Q: The target is a GIY-YIG domain-containing protein from Bdellovibrionota, possibly a single domain of it: MVLKNKKTSWDVYIIVTKSGRFYTGISLDMRRRFLEHKNNRVKKAKFFRSDPPLKIIYSEQYSTRSEALKREYQIKQMSKSEKRLLVGATK

The starting design is a 90-residue minibinder: SLSPAELARRIDELKREVRTLTREMAEEVERLSGEHAEQVTALVQAGFQILEMLIKSPDEESLRAGQARLKEIRERFPEVMKAARAAAGQ

Where do they meet?

A: Two binder helices lie against a mostly helical site. The first faces the target's Gln77, Ser81, Glu82, Arg84 and Leu85. The second covers a hydrophobic patch of target Met78, Leu85 and Leu86, then runs past Gln74 and Arg71 to Tyr62 on a strand. All structures and effects here are predictions from a model, with no experimental test behind them. Each mutant is made from the best design so far, the template, and compared with it.

Q: What does Glu30 to Phe do, in the binder's first helix?

A: It is expected to reduce affinity sharply. Glu30 hydrogen-bonds to target Ser81 and forms a salt bridge with Arg84. A phenyl ring can do neither, which may explain the loss, though the mutant has no reliable bound structure to inspect.

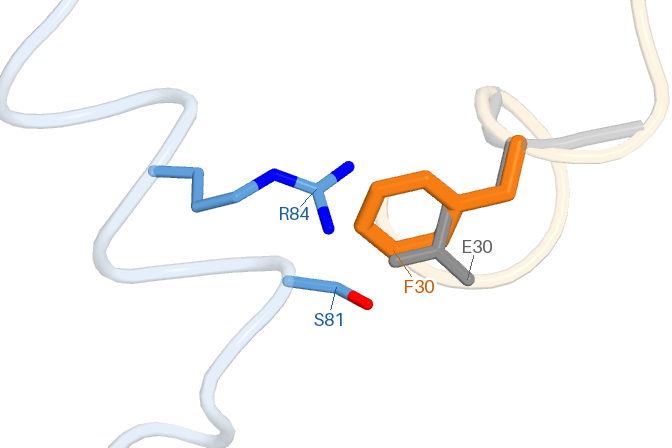
Glu30 to Phe overlaid on the template's pose, with the old side chain gray, the new one orange, and target Ser81 and Arg84 blue. Dashes in these pictures mark polar contacts in a single prediction; the text counts only contacts that most of the models share.

Q: And Arg23 to Asn, on the same helix?

A: Predicted binding is greatly reduced. Arg23 forms a salt bridge with target Glu82, rests against it, and hydrogen-bonds to the backbone of Gln77. The mutant cannot be placed with confidence, but neutral asparagine is presumably too short to span those partners.

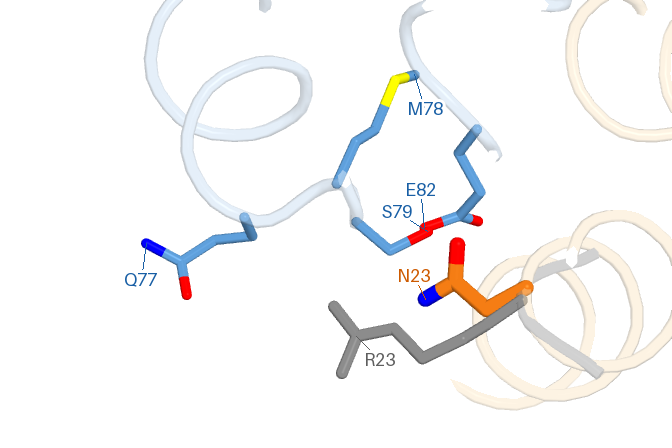
Arg23 to Asn overlaid on the template's pose, near target Gln77 and Glu82.

Q: What about Phe48 to Ala with Ile55 to Leu, in the second helix?

A: The pair is expected to reduce affinity severely, and its placement is uncertain. In the template, Phe48 sits against target Met78, Glu82, Leu85 and Leu86, while Ile55 nestles among Tyr62, Glu67, Lys70, Arg71 and Gln74. Alanine would probably leave a cavity and leucine branches differently, but the two effects cannot be separated.

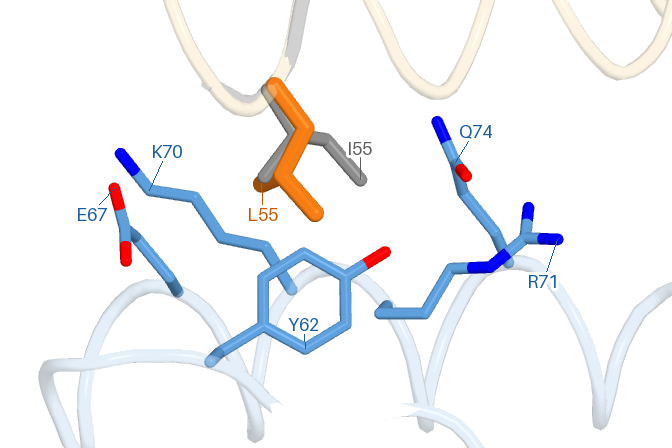
Ile55 to Leu overlaid on the template's pose, among target Tyr62, Glu67, Lys70, Arg71 and Gln74.

Q: How does Lys15 to Gln fare, in the first helix?

A: Predicted binding is improved, and this mutant becomes the template. Both side chains only graze target Gln74, and binder Ile55 loses its contact with that residue, so the contacts do not explain the gain.

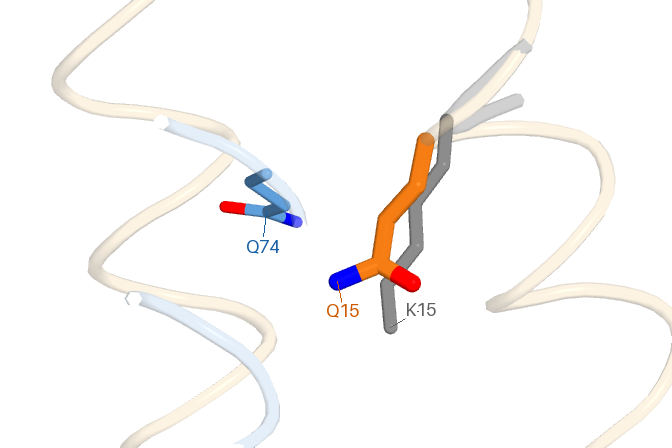
Lys15 to Gln beside target Gln74.

Q: What happens with Thr22 to Val, further along that helix?

A: Predicted binding is essentially unchanged, so the template keeps threonine. Its hydroxyl hydrogen-bonds to target Glu82, whereas the similarly sized valine just brushes that residue. The hydrogen bond therefore seems dispensable.

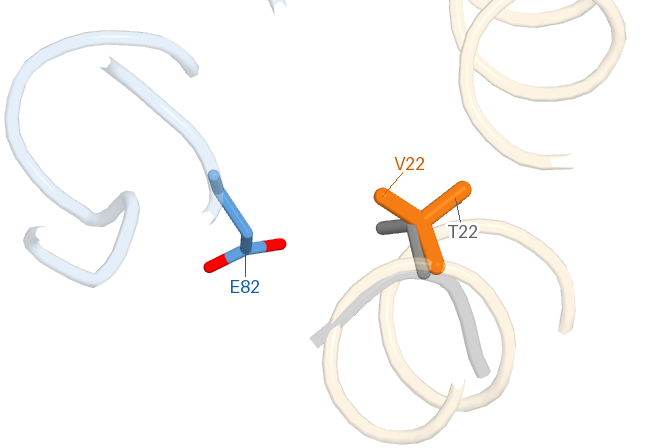
Thr22 to Val beside target Glu82.

Q: And Ser57 to Lys, in a binder loop?

A: Expected affinity stays about level, and the mutation is not kept. Neither residue makes a lasting contact with the target, so the added charge probably has no partner.

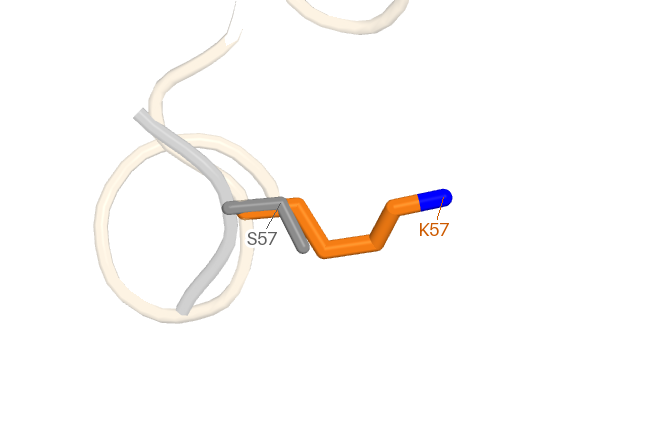
Ser57 to Lys, with no target residue near enough to show.

Q: What does Arg19 to Asp do, in the first helix?

A: It is expected to reduce affinity. Arg19 lightly touches target Gln74 and Glu82. Aspartate keeps only the marginal contact with Glu82, while binder Ile55 regains Gln74. Such faint contacts explain little, although turning a positive charge negative near Glu82 could introduce repulsion.

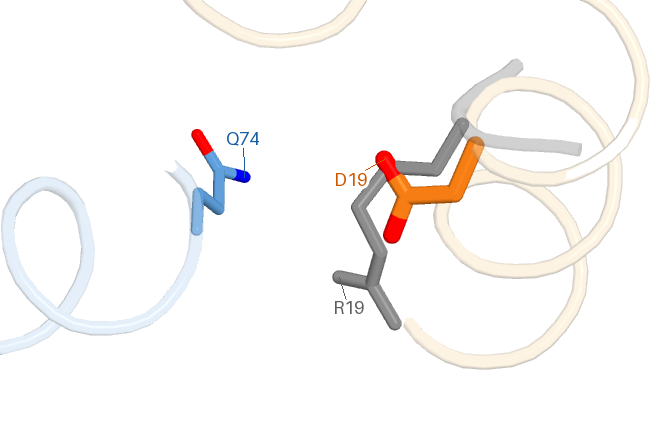
Arg19 to Asp near target Gln74.

Q: What about Phe48 to Trp?

A: Predicted binding is reduced. Tryptophan still covers target Met78, Leu85 and Leu86 but no longer meets Glu82, and binder Leu51 now leans on target Gln74. The larger ring may fit this patch less neatly, despite being suitably hydrophobic.

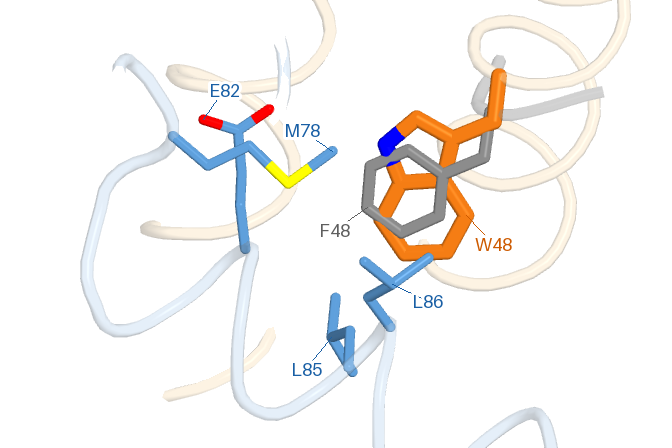
Phe48 to Trp among target Met78, Glu82, Leu85 and Leu86.

Q: And Phe48 to Met together with Leu51 to Arg, a helical turn away?

A: This combination is expected to reduce affinity. Methionine retains target Met78, Glu82 and Leu86 but loses Leu85. Leu51 only skims target Arg71 and Gln74, whereas arginine lies against Gln74, which also gains a hydrogen bond from binder Gln15 and contact with Ile55. Uncovering Leu85 or bringing a positive charge near Arg71 might outweigh those additions, but neither mutation is assessed alone.

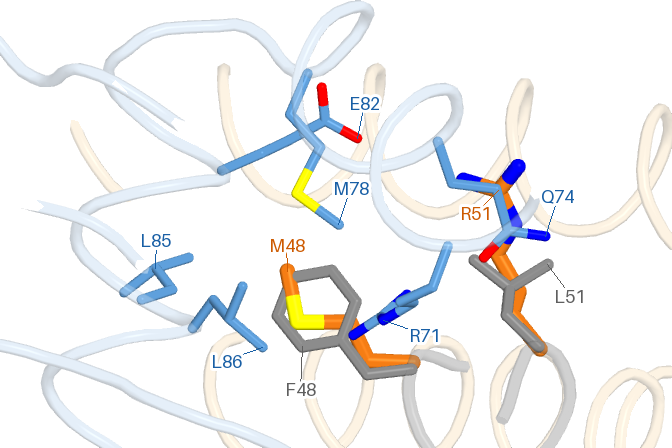
Phe48 to Met and Leu51 to Arg, with target Arg71, Gln74, Met78, Glu82, Leu85 and Leu86.

Q: How does Phe48 to Tyr compare with the template?

A: Predicted binding is greatly reduced, and no dependable bound arrangement emerges. Tyrosine adds just a hydroxyl to the ring that covers target Met78, Leu85 and Leu86. Burying a polar group without a partner is costly, and that or simple crowding may be the problem here.

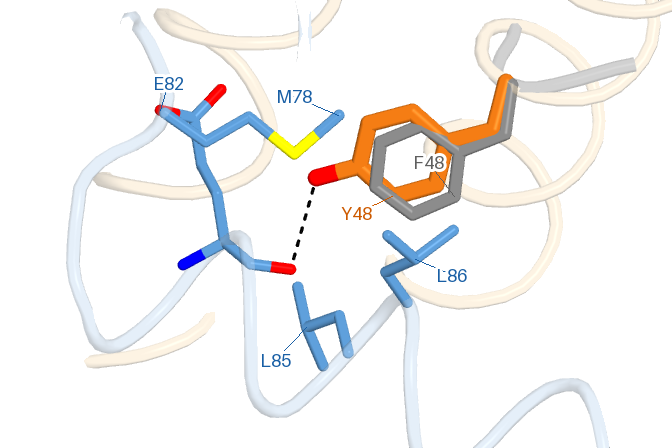
Phe48 to Tyr with target Met78, Glu82, Leu85 and Leu86.

Q: What comes of Thr22 to Lys with Ile55 to Asn?

A: Together they are expected to reduce affinity steeply, leaving the binder's position unresolved. Lysine puts a long side chain where compact threonine meets target Glu82. Asparagine puts a polar amide where isoleucine fits against target Tyr62, Glu67, Lys70 and Arg71. Either or both could be responsible.

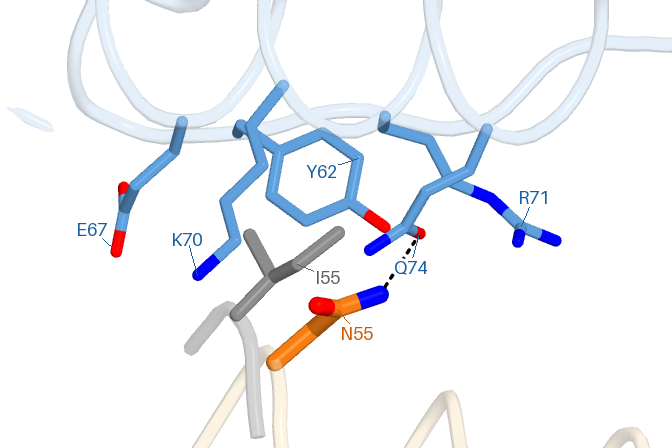
Ile55 to Asn with target Tyr62, Glu67, Lys70, Arg71 and Gln74.

Q: And Glu52 to Tyr, in the second helix?

A: Predicted binding is reduced. Glu52 has mixed surroundings, forming a salt bridge with target Arg71 while sitting near the like charge of Glu60. Tyrosine removes both interactions and rests on target Tyr62. Binder Lys56 gains a hydrogen bond to the target's Gln61 backbone, but Ile55 loses target Lys70. The bulky ring may disturb neighbouring packing without making up for the lost contact with Arg71.

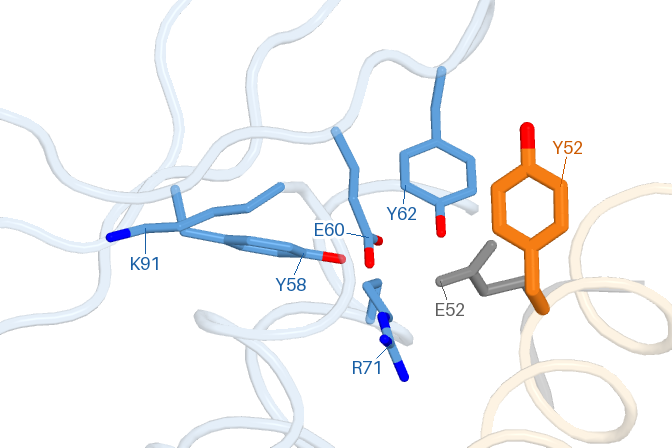
Glu52 to Tyr near target Glu60, Tyr62 and Arg71.

Q: What about Lys56 to Tyr, at the end of that helix?

A: That mutation is expected to reduce affinity. Either side chain lies against target Tyr62, and target Gln74 even gains a hydrogen bond from the binder's Leu51 backbone and contact with Ile55. The contacts give no clear reason, though lysine's charge or flexibility may matter.

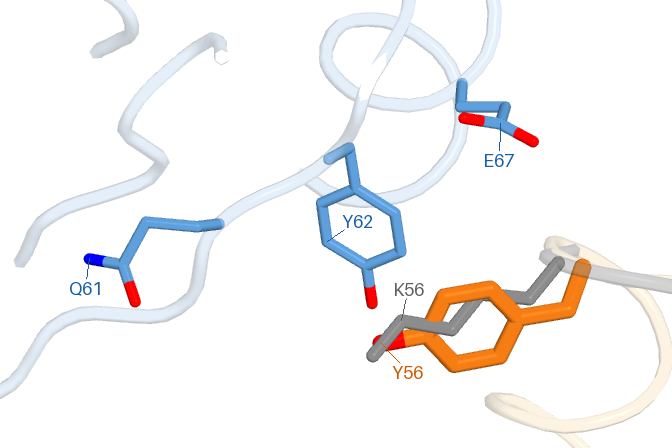
Lys56 to Tyr near target Gln61, Tyr62 and Glu67.

Q: What does Leu51 to Gln do?

A: It is expected to enhance affinity, and it joins Gln15 in the template. Where leucine hardly reaches target Arg71 and Gln74, glutamine settles against Gln74. Binder Gln15 also gains a hydrogen bond to Gln74, and Glu52 packs against Arg71. A neutral amide plausibly suits this polar stretch, without the charge that arginine brings in the earlier double mutant.

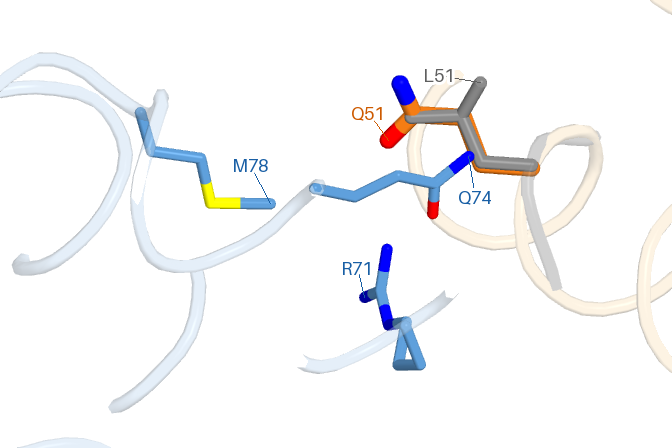
Leu51 to Gln near target Arg71, Gln74 and Met78.

Q: How about Gln45 to Leu with Ile55 to Glu, both in the second helix?

A: Predicted binding is drastically reduced, with no trustworthy structure of the complex. In the template, Gln45 touches target Ala89, and Ile55 sits among target Tyr62, Glu67, Lys70 and Arg71. Partly burying a carboxylate beside Glu67 could be costly, but Leu45 may share the blame.

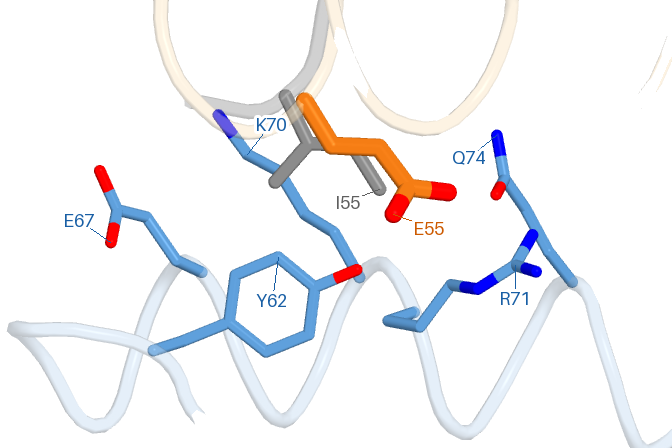
Ile55 to Glu overlaid on the template's pose, among target Tyr62, Glu67, Lys70, Arg71 and Gln74.

Q: And Ala26 to Leu, in the first helix?

A: A large reduction in affinity is expected. Alanine's methyl group tucks against target Ser81 and Glu82. The mutant's binding geometry is uncertain, but leucine probably cannot fit where the two proteins approach so closely.

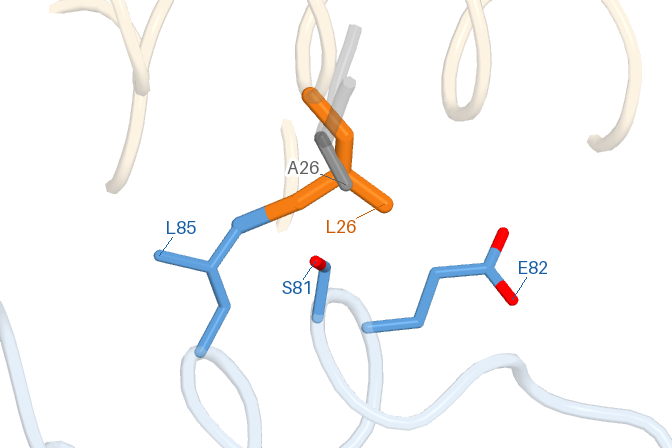
Ala26 to Leu overlaid on the template's pose, near target Ser81, Glu82 and Leu85.

Q: What happens with Thr22 to Val plus Glu52 to Ile?

A: Predicted binding is improved, and both mutations enter the template. Val22 rests against target Glu82 instead of hydrogen-bonding to it. Ile52 gives up the salt bridge with target Arg71 and sheds the like charge beside Glu60, while still packing against both, as tyrosine does not. Binder Lys56 gains a hydrogen bond to the target's Gln61 backbone, while Glu82 loses its contact with binder Phe48 and its bond to the Arg23 backbone. Since Val22 alone makes little difference on an earlier template, Ile52 is the likelier contributor, perhaps by relieving repulsion while preserving fit, but it is never assessed alone.

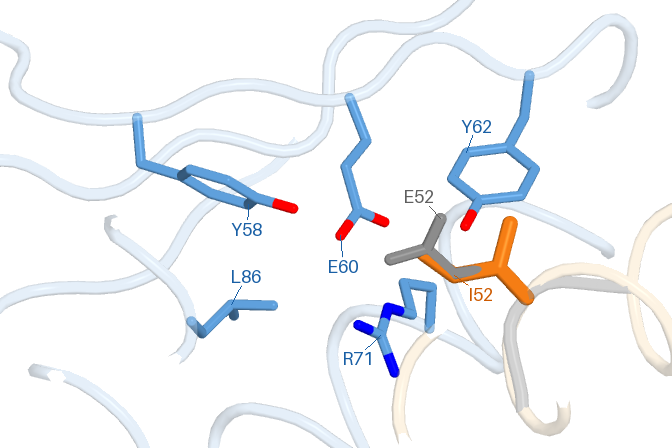
Glu52 to Ile near target Glu60, Tyr62 and Arg71.

Q: Which design is best overall?

A: The one carrying Lys15 to Gln, Thr22 to Val, Leu51 to Gln and Glu52 to Ile. Its predicted binding is greatly improved over the start, and its interface is modelled with confidence.

Its sequence is: SLSPAELARRIDELQREVRTLVREMAEEVERLSGEHAEQVTALVQAGFQIQIMLIKSPDEESLRAGQARLKEIRERFPEVMKAARAAAGQ

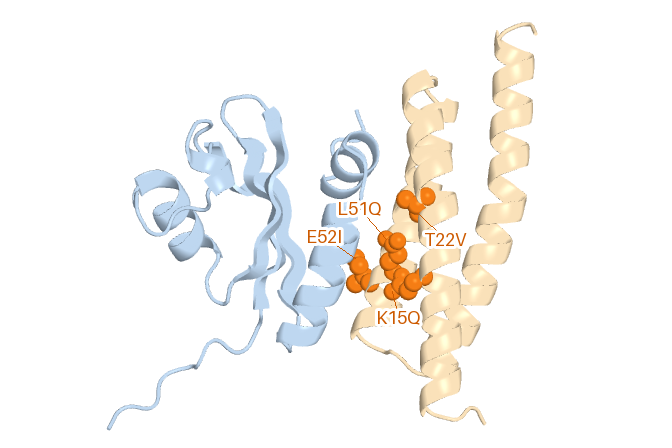
The final complex, with the target pale blue, the binder pale orange and side chains that differ from the start as orange spheres.

Q: What does this target want from a binder?

A: The predictions favor two hydrophobic anchors on the binder's second helix. Phe48 covers target Met78, Leu85 and Leu86, with binder Val29 and Val44 also meeting Leu85. Ile55 fits among target Tyr62, Glu67, Lys70 and Arg71, although its importance is inferred only from double mutants.

On the first helix, they favor long, positive Arg23 for target Glu82 and the Gln77 backbone, small Ala26 at the close approach, and Glu30 hydrogen-bonding to target Ser81. Position 22 accepts compact threonine or valine.

Around these, they favor neutral amides, with binder Gln15 and Gln51 hydrogen-bonding to target Gln74 and Arg71 respectively in the final design. Uncharged Ile52 lies between target Glu60 and Arg71, and Lys56 reaches target Gln61 and Tyr62.

They argue against bulk at binder position 26, asparagine at 23, aspartate at 19 and the aromatic rings tried at 30, 52 and 56. Polar residues at 55 are probably best avoided too, as is replacing Phe48, even with another aromatic residue.